# Reading a nanobody interface on a folate-pathway kinase

The surface covered by this nanobody is a patch of loops, strands and short stretches of helix, mixing hydrophobic side chains with acidic ones. It belongs to 2-amino-4-hydroxy-6-hydroxymethyldihydropteridine pyrophosphokinase from an unclassified Porphyromonas. All structures and binding effects described here come from computation, not measurement.

Target sequence: MTLRANGIHWMVLTIGSNTDAPRHVAYVERALGEHFSVCKATQPVQTAPIDFPYASADFTNIVLVAKTTLSQNEVYTILKQLETDCGRTPQSRQIHPELVPMDLDLIVWDGEVCKPRDLTRPYVQSGLAALGVEITDEH

Starting nanobody: DVQLQASGGGSVQAGGSLRLSCVASQNLSSFLAVGWYRQVPGSQRERVALISFFGIIYAGSVEGRFTISRDNAKNSIYLQMNNLKPEDSAVYYCRALKDTYYWGQGTQVTVSS

Folding the sequences together gives this model.
């Protein structure tokens, strides 16, 4: 498989946080803009926990569309680092599973779905619609 | 509920051309991406060409020979296949991405040497 769009990849990312969300979201949004070309992002929305087996606060969620010249693996590495920066580690997951300071997900990469269940979530679909994500017009 | 109807397959000699068409049951603007994939028996489907809001992507093996295009008024996407080679022989599928993948029925392309 070869990508030919000038070495530029497009992707759909999601941000989720139920712990100190204003601070963690602000940090991550800035960091994402430093690593990637963020084209569109929703306003933060509050959602009830989805597929989450713990009693917890509501999540703050954002849907983003971004471009990058980095590889998919490099993107995953960056996302994992940003989650860790916000305090999400294997240890925190074990000790405080109900606290999610940061959850960053790559949902779609160059038109291929990375997270099928996440893509179907109402806030993701509503977010993509709000961003006006649509195929460009051609004759 | 998204339905896709692909057509235009057939048999052709190497060096020849074919044009595939795919009609969607929804406006193309409702999709994150639309494109063409192909499959030979015993292999996984591979991406041939894709249109998204950030542009068009081609597989390296078809670049310069194949052109994907669309007609929003007809809810249709097309694959113009020029300078066809035997290795292009496959079942071709159109696909749309929205909340999940939606696939059309396959259309056979056979290129004889």
């Amino acid at each position: 498989m070869t990508l030919r769009a000038n070495g530029i990849h497009w992707m759909v990312l999601t941000i989720g946080s139920n712990t100190d969300a204003p601070r963690h979201v602000a940090y991550v949004e800035r960091a994402l803009g430093e690593h990637f070309s963020v084209c569109k992002a929703t306003q933060p929305v509050q959602t009830a926990p989805i597929d989450f087996p713990y009693a917890s606060a509501d999540f703050t969620n954002i849907v983003l569309v971004a471009k990058t010249t980095l590889s998919q693996n490099e993107v995953y590495t960056i996302l994992k680092q940003l989650e860790t920066d916000c305090g999400r580690t294997p240890q925190s997951r074990q000790i405080h599973p109900e606290l999610v300071p940061m959850d960053l997900d790559l949902i779609v990469w160059d038109g291929e779905v990375c997270k099928p269940r996440d893509l179907t979530r109402p806030y993701v679909q509503s977010g993509l619609a709000a961003l006006g994500v649509e195929i460009t017009d051609e004759h | 509920d998204v339905q896709l109807q692909a057509s235009g397959g057939g048999s052709v000699q190497a060096g020849g051309s074919l044009r595939l068409s795919c009609v969607a049951s929804q406006n193309l603007s409702s999709f994150l991406a639309v494109g063409w994939y192909r499959q030979v028996p015993g292999s996984q489907r591979e991406r041939v060409a894709l249109i998204s809001f950030f542009g068009i992507i081609y597989a390296g093996s078809v670049e310069g020979r194949f052109t994907i295009s669309r007609d929003n008024a007809k809810n249709s996407i097309y694959l113009q296949m020029n300078n066809l080679k035997p290795e292009d022989s496959a079942v071709y599928y159109c696909r749309a991405l929205k909340d999940t993948y939606y696939w059309g029925q396959g259309t056979q392309v056979t290129v004889s040497s």

Residues are numbered sequentially along each chain, without an antibody numbering scheme. Every mutation is in the nanobody, and each variant is compared with the parent sequence, the best design up to that point.

## 1. How does A33L affect this binder compared with the parent sequence?

It probably underperforms by a wide margin. Ala33 in CDR1 only grazes the target's Ile135, and with leucine there the complex cannot be modelled reliably. The position may lack room for a larger side chain, so alanine stays.

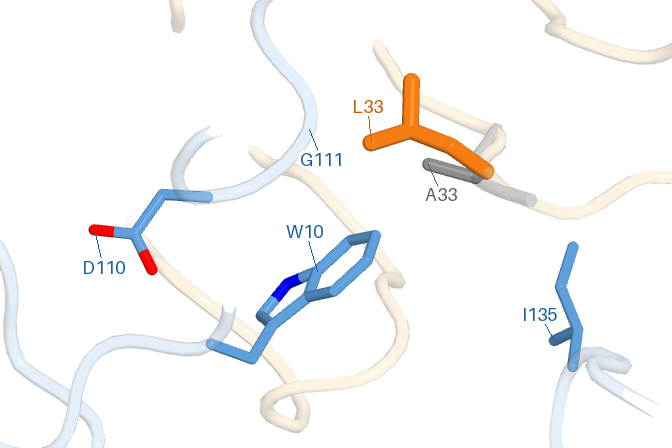
A33L overlaid on the parent's pose near target Trp10, Asp110, Gly111 and Ile135, with the old side chain gray, the new one orange and target residues blue. These views use one predicted model apiece and draw its polar contacts as dashes; some don't hold up in repeat predictions, and the text doesn't count them.

## 2. Does Y101F damage the interface?

Yes, binding likely suffers badly. Tyr101 in CDR3 rests against target Val113 and hydrogen-bonds to its backbone and to Glu112. Phenylalanine keeps the ring but lacks the hydroxyl, and no dependable binding arrangement emerges. Tyrosine is retained, its polar tip apparently important here.

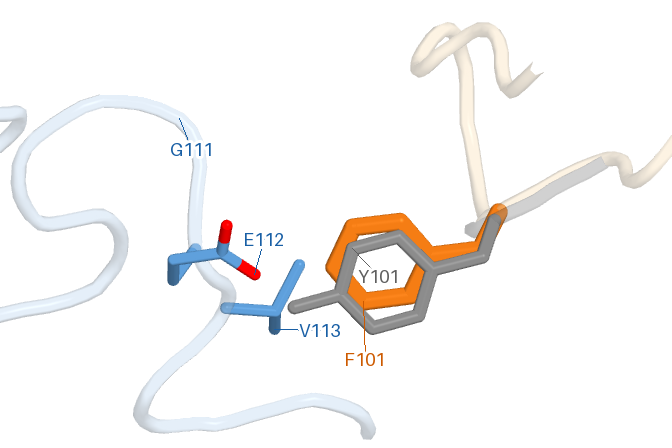
Y101F overlaid on the parent's pose beside target Gly111, Glu112 and Val113.

## 3. Is binding impaired by A33K?

Yes, it is predicted to be severely impaired, and the mutation is dropped. Lysine puts a long, charged side chain where alanine just reaches target Ile135, and the nanobody's placement becomes uncertain. Although the target has acidic residues nearby, lysine fares poorly just as leucine does, which points to size as the problem.

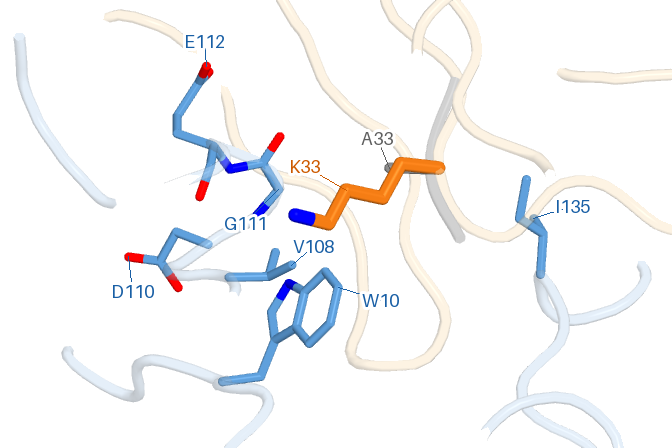
A33K overlaid on the parent's pose near target Trp10, Asp110, Glu112 and Ile135.

## 4. L28I/L32Y/A33S/F54L: keep or toss, binding-wise?

Toss; predicted binding worsens sharply. In the parent, Leu28 and Ala33 skim target Ile135, while Leu32 sits against Leu128 and Val133. Phe54 in CDR2 covers target Trp10, Cys39, Val65 and Lys67.

The variant has no trustworthy modelled pose. A bulky tyrosine at 32 or a smaller side chain at 54 could upset these largely hydrophobic contacts, but no single mutation can be blamed.

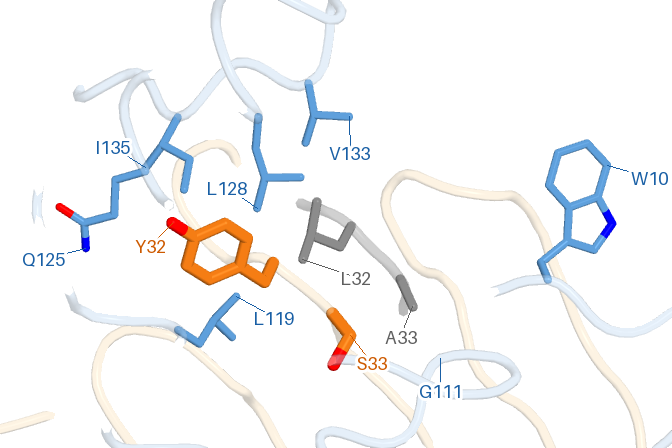
L32Y and A33S with target Trp10, Leu128, Val133 and Ile135.

## 5. Does the L32Y/F53I/F54L/Y101E variant lose affinity for the target?

Yes, it is expected to lose a great deal, and it is set aside. The mutations enlarge Leu32 and remove the rings of Phe53, Phe54 and Tyr101. Phe53 normally lies against target Trp10, Val65, Val133 and Glu134, while glutamate at 101 would bring a negative charge toward the target's Glu112. Any of these changes might explain why the model finds no convincing fit.

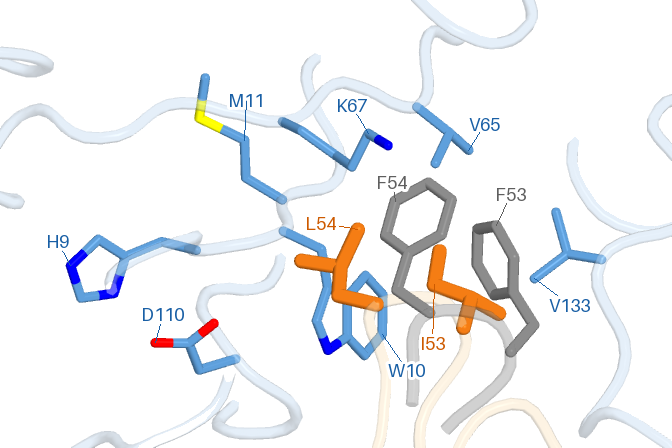
F53I and F54L overlaid on the parent's pose near target Trp10, Val65, Lys67 and Val133.

## 6. Is A33I positive, negative or null for affinity?

Strongly negative, most likely, so Ala33 remains. Isoleucine might seem a natural partner for the target's Ile135, which alanine hardly reaches, yet the complex again cannot be placed with confidence. Leucine, lysine and isoleucine together suggest that this position needs to stay small.

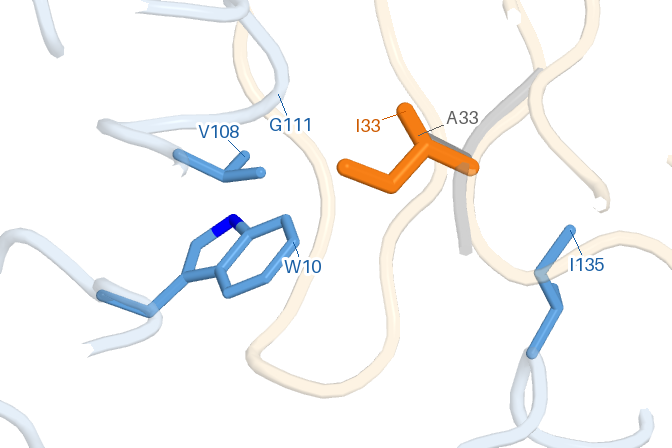
A33I overlaid on the parent's pose among target Trp10, Val108, Gly111 and Ile135.

## 7. How does S52R/I56P/R95A/D99F compare with the parent sequence?

It probably falls far short, and the parent stands. In CDR2, Ser52 hydrogen-bonds to target Trp10 and Ile56 brushes Ala5 and Glu138. In CDR3, Arg95 forms a salt bridge with target Glu112 and a hydrogen bond to the Gly111 backbone, while Asp99 leans on Gln125.

No reliable pose results. Alanine cannot replace the arginine's bonds, though crowding at 52 or proline's backbone constraint could also contribute.

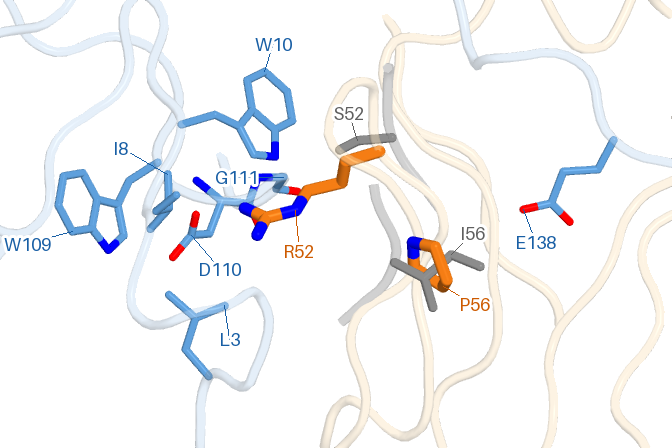
S52R and I56P overlaid on the parent's pose near target Leu3, Trp10, Asp110 and Glu138.

## 8. Does S30K/F31I/S52A/Y58S damage the interface?

No, it likely benefits binding, and this variant becomes the parent sequence. In CDR1, Phe31 only skims target Val133, Glu134 and Ile135, whereas Ile31 nestles against Ile135 and forms a backbone-to-backbone hydrogen bond with it. Lys30 lightly reaches target Glu134, where serine has no lasting contact.

In CDR2, Ala52 gives up serine's hydrogen bond to target Trp10 and grazes Ile135 instead. Position 58 stays marginal, near target Arg4. The closer fit of CDR1 is a plausible source of the gain, but the credit belongs to the mutations as a group.

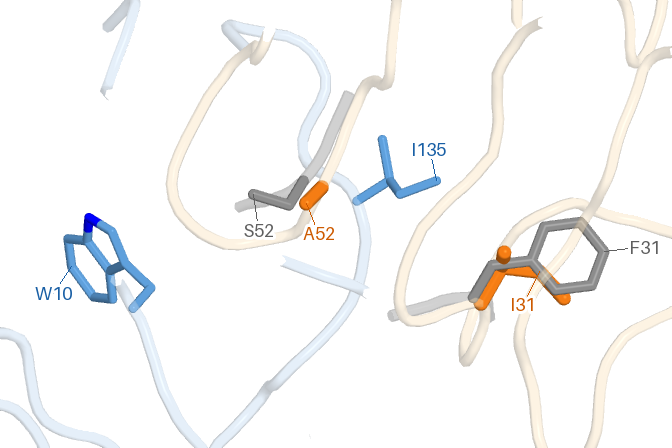
S52A and F31I beside target Trp10 and Ile135.

## 9. Is binding impaired by L32F/I51L/I56Y/D99E?

Yes, heavily so in the prediction, and none of these mutations is kept. Leu32 contacts target Leu128 and Val133, and Ile51 in CDR2 contacts Ile135. Ile56 and Asp99 lie loosely by the target's N-terminus and its Leu119, Thr120 and Gln125, respectively. The variant's pose is unresolved; added bulk may be responsible, but the contacts do not show where.

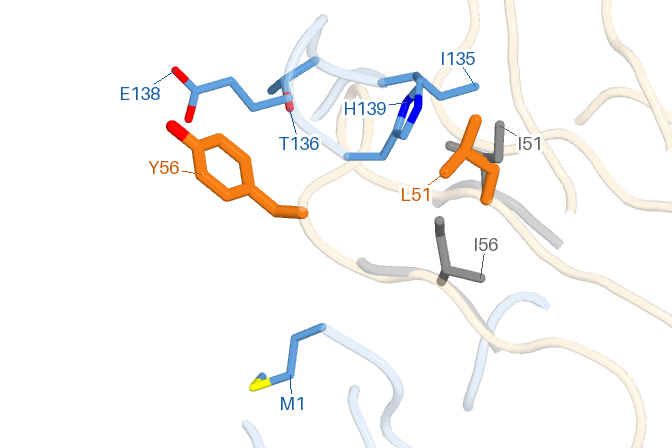
I56Y and I51L overlaid on the parent's pose near target Met1, Ile135, Glu138 and His139.

## 10. I56T: keep or toss, binding-wise?

Either, since predicted binding is about the same, and the parent keeps Ile56. Isoleucine makes only glancing contact with target Met1, Thr2 and Leu3, and the smaller, more polar threonine makes none that persists. This edge of the interface seems to contribute little.

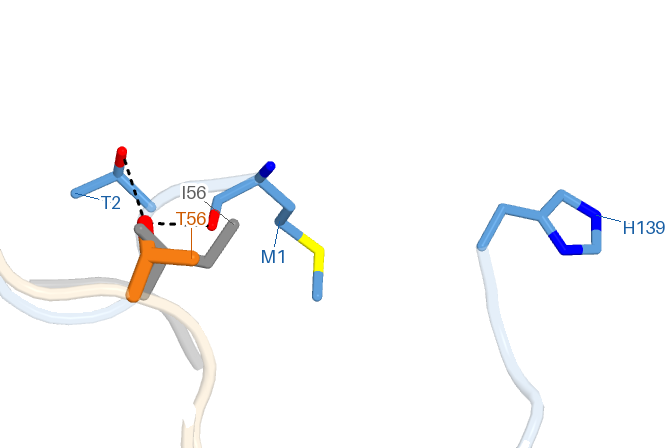
I56T near target Met1, Thr2 and His139.

## 11. Does the L32I variant lose affinity for the target?

No, it gains predicted affinity and becomes the new parent. Leu32 lies against both Leu128 and Val133 of the target, while Ile32 keeps close contact only with Val133, so the contacts do not explain the gain. Isoleucine branches nearer the backbone and may favor a CDR1 shape that suits this surface.

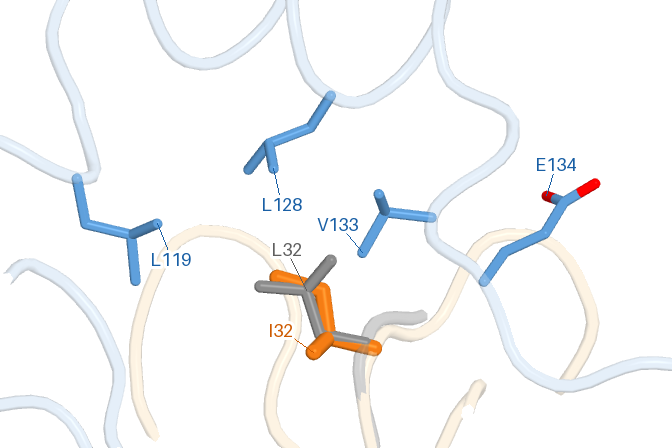
L32I with target Leu119, Leu128, Val133 and Glu134.

## 12. Is S29A/F53L/I56T/D99G positive, negative or null for affinity?

Very negative, most likely, so the parent is unchanged. Ser29 in CDR1 and Asp99 touch the target only lightly, near Glu134 and Gln125 respectively, and I56T alone has already proved about neutral in an earlier parent.

The model cannot settle on a pose. Shrinking Phe53, which spans target Trp10, Val65, Val133 and Glu134, is a reasonable suspect, although glycine could also loosen CDR3.

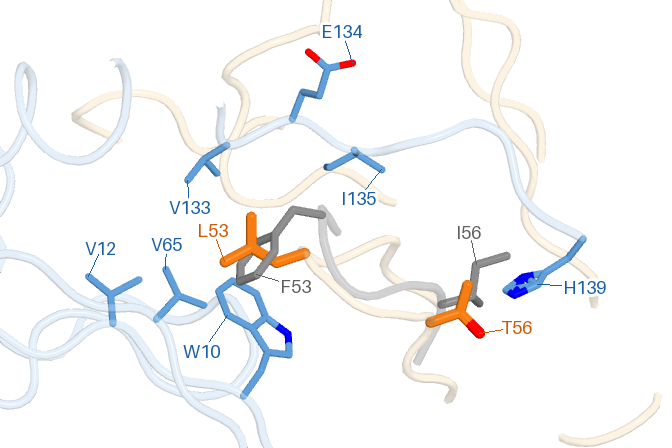
F53L and I56T with target Trp10, Val65, Val133 and His139.

## 13. How does Y101F affect the current parent sequence?

It probably underperforms severely and is not adopted. Tyr101 still hydrogen-bonds to target Glu112 and the Val113 backbone, and phenylalanine again leaves the docking uncertain. The changes in CDR1 and CDR2 do not appear to make the hydroxyl dispensable.

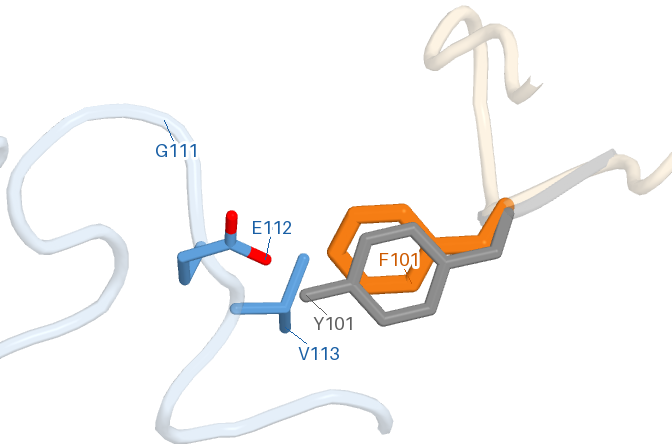
Y101F overlaid on the current parent's pose beside target Gly111, Glu112 and Val113.

## 14. Does F53W damage the interface?

No, it likely strengthens binding, and Trp53 is carried forward. Like phenylalanine, tryptophan contacts target Val133 and Glu134, but it exchanges Trp10 and Val65 for the strand residues Val12 and Val108. Its larger ring probably fills this valine-lined region more completely. The gain comes despite the loss of a backbone hydrogen bond between the nanobody's Lys30 and target Glu134.

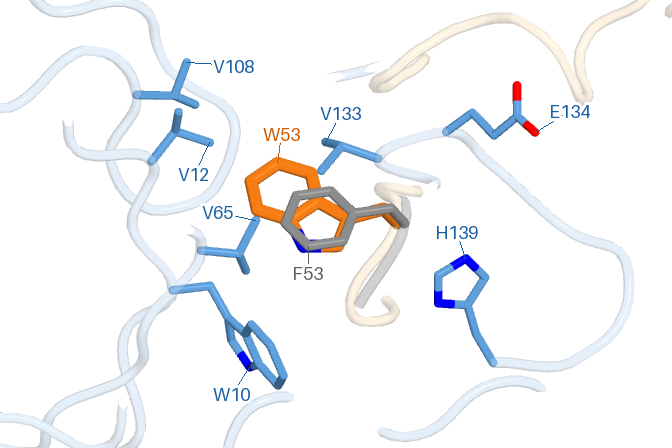
F53W among target Trp10, Val12, Val65, Val108, Val133 and Glu134.

## 15. Is binding impaired by V34H/L50N/R95Y/D99Y?

Yes, the prediction is for weaker binding, and the variant is discarded. His34 in CDR1 loosens valine's contact with target Ile135, and Asn50 in CDR2 loses leucine's contact with Gly111. Tyr95 gives up arginine's bonds to target Gly111 and Glu112, and the nanobody's Tyr101 also loses its hydrogen bond to Glu112.

Tyr99 reaches target Leu128 as well as Gln125, and the nanobody's Ile51 closes on Ile135. These additions seem too small to offset the losses.

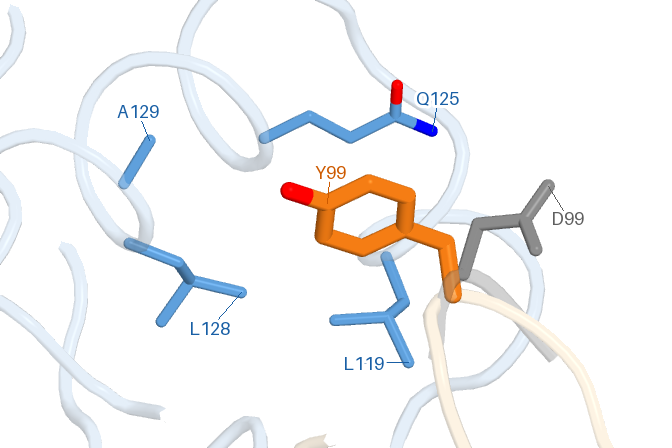
D99Y beside target Leu119, Gln125, Leu128 and Ala129.

## 16. I31Y/L50F/I51V/F54L: keep or toss, binding-wise?

Toss; modelled binding is much worse. In the parent, Ile31 makes its backbone hydrogen bond with target Ile135, which Ile51 also brushes. Leu50 sits against target Gly111, and Phe54 against Trp10 and Asp110.

The variant yields no credible complex. New rings at 31 and 50 may crowd the interface, and F54L appears in other poorly rated variants, but never alone.

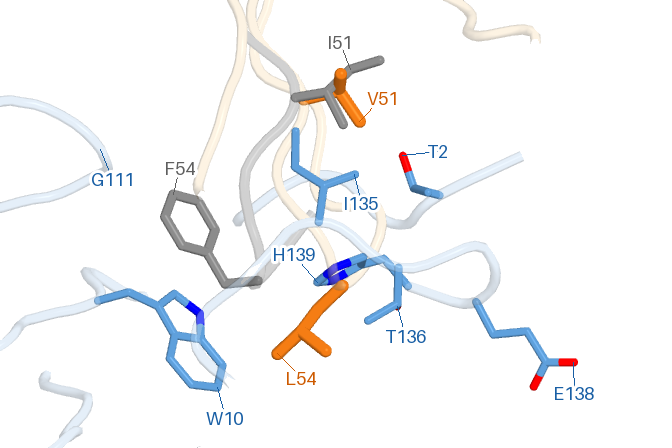
F54L and I51V overlaid on the parent's pose near target Trp10, Gly111, Ile135 and Glu138.

## 17. Does the D99A variant lose affinity for the target?

Yes, the computed affinity falls, so Asp99 is retained. Aspartate rests against Gln125 in a target helix, whereas alanine only skims Pro116, Leu119, Thr120 and Gln125. The methyl group may be too short to maintain the contact; nothing here shows that the charge itself is needed.

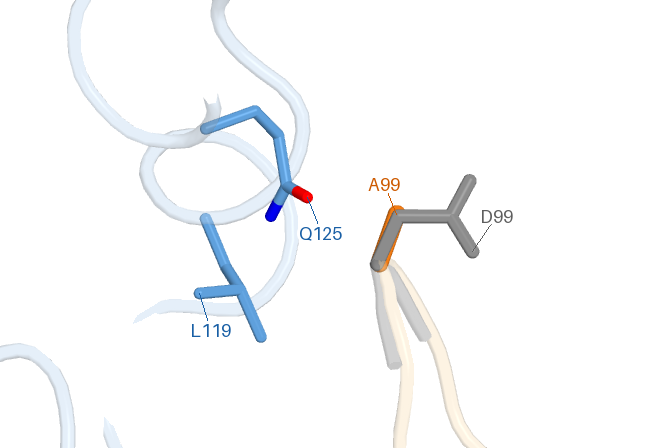
D99A near target Leu119 and Gln125.

## 18. Is W53S positive, negative or null for affinity?

Strongly negative, most likely, and tryptophan stays. Serine still touches target Val133 and hydrogen-bonds to its backbone, but loses Val12, Val108 and Glu134.

The nanobody also shifts. Its Leu50 leaves target Gly111 and its Phe54 leaves Asp110, while Ile32 gains Leu128 and Arg70 bonds to the Ile135 backbone. These new contacts apparently cannot replace a large ring seated among valines.

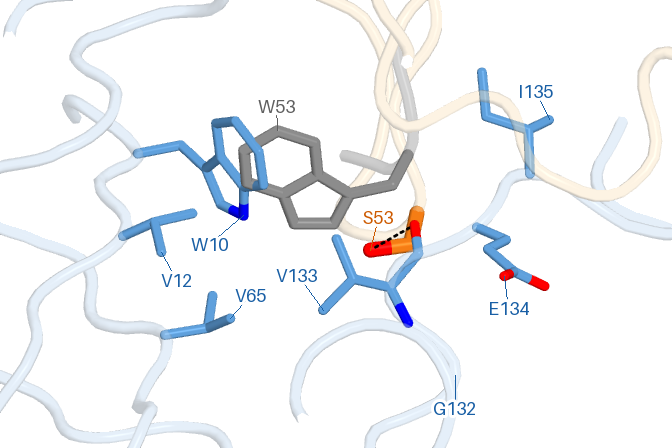
W53S among target Trp10, Val12, Val65, Val133 and Glu134.

## What does this target want from a binder?

The best design is variant 14, which carries S30K/F31I/L32I/S52A/F53W/Y58S. It is predicted to bind far better than the starting nanobody, with a confidently modelled interface.

Final nanobody: DVQLQASGGGSVQAGGSLRLSCVASQNLSKIIAVGWYRQVPGSQRERVALIAWFGIISAGSVEGRFTISRDNAKNSIYLQMNNLKPEDSAVYYCRALKDTYYWGQGTQVTVSS

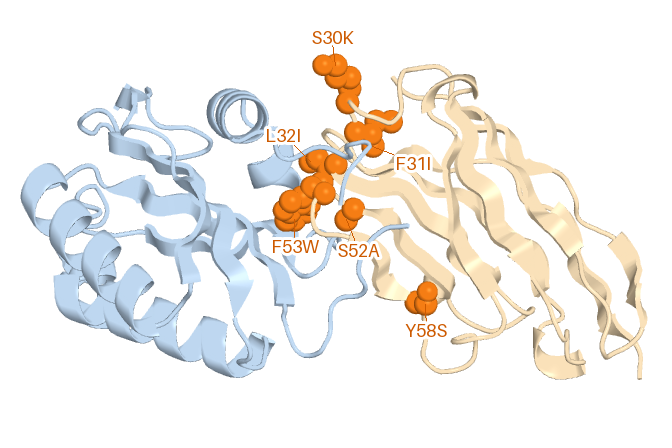
The whole final complex, with the target pale blue, the nanobody pale orange and side chains that differ from the start shown as orange spheres.

On the hydrophobic side, the predictions favor a large aromatic at nanobody position 53, with tryptophan best among those tried against target Val12, Val108 and Val133. They favor isoleucine over leucine at 32, beside target Val133. The favored model also has Ile31 and Val34 at target Ile135, Leu50 at Gly111 and Phe54 at Trp10, though none of these is tested alone.

On the polar side, the modelled interface centers on target Glu112. It forms salt bridges with the nanobody's Arg47 and Arg95 and hydrogen bonds with Tyr37 and Tyr101, and the Tyr101 hydroxyl has the most direct support. At the margins, the nanobody's Glu63 pairs with target Arg4, and Arg70 and Asn72 hold the stretch from Ile135 to Asp137.

The predictions argue against enlarging Ala33, replacing Tyr101 with phenylalanine, shrinking Trp53 to serine or trimming Asp99 to alanine. Position 56, by contrast, accepts threonine with little expected effect.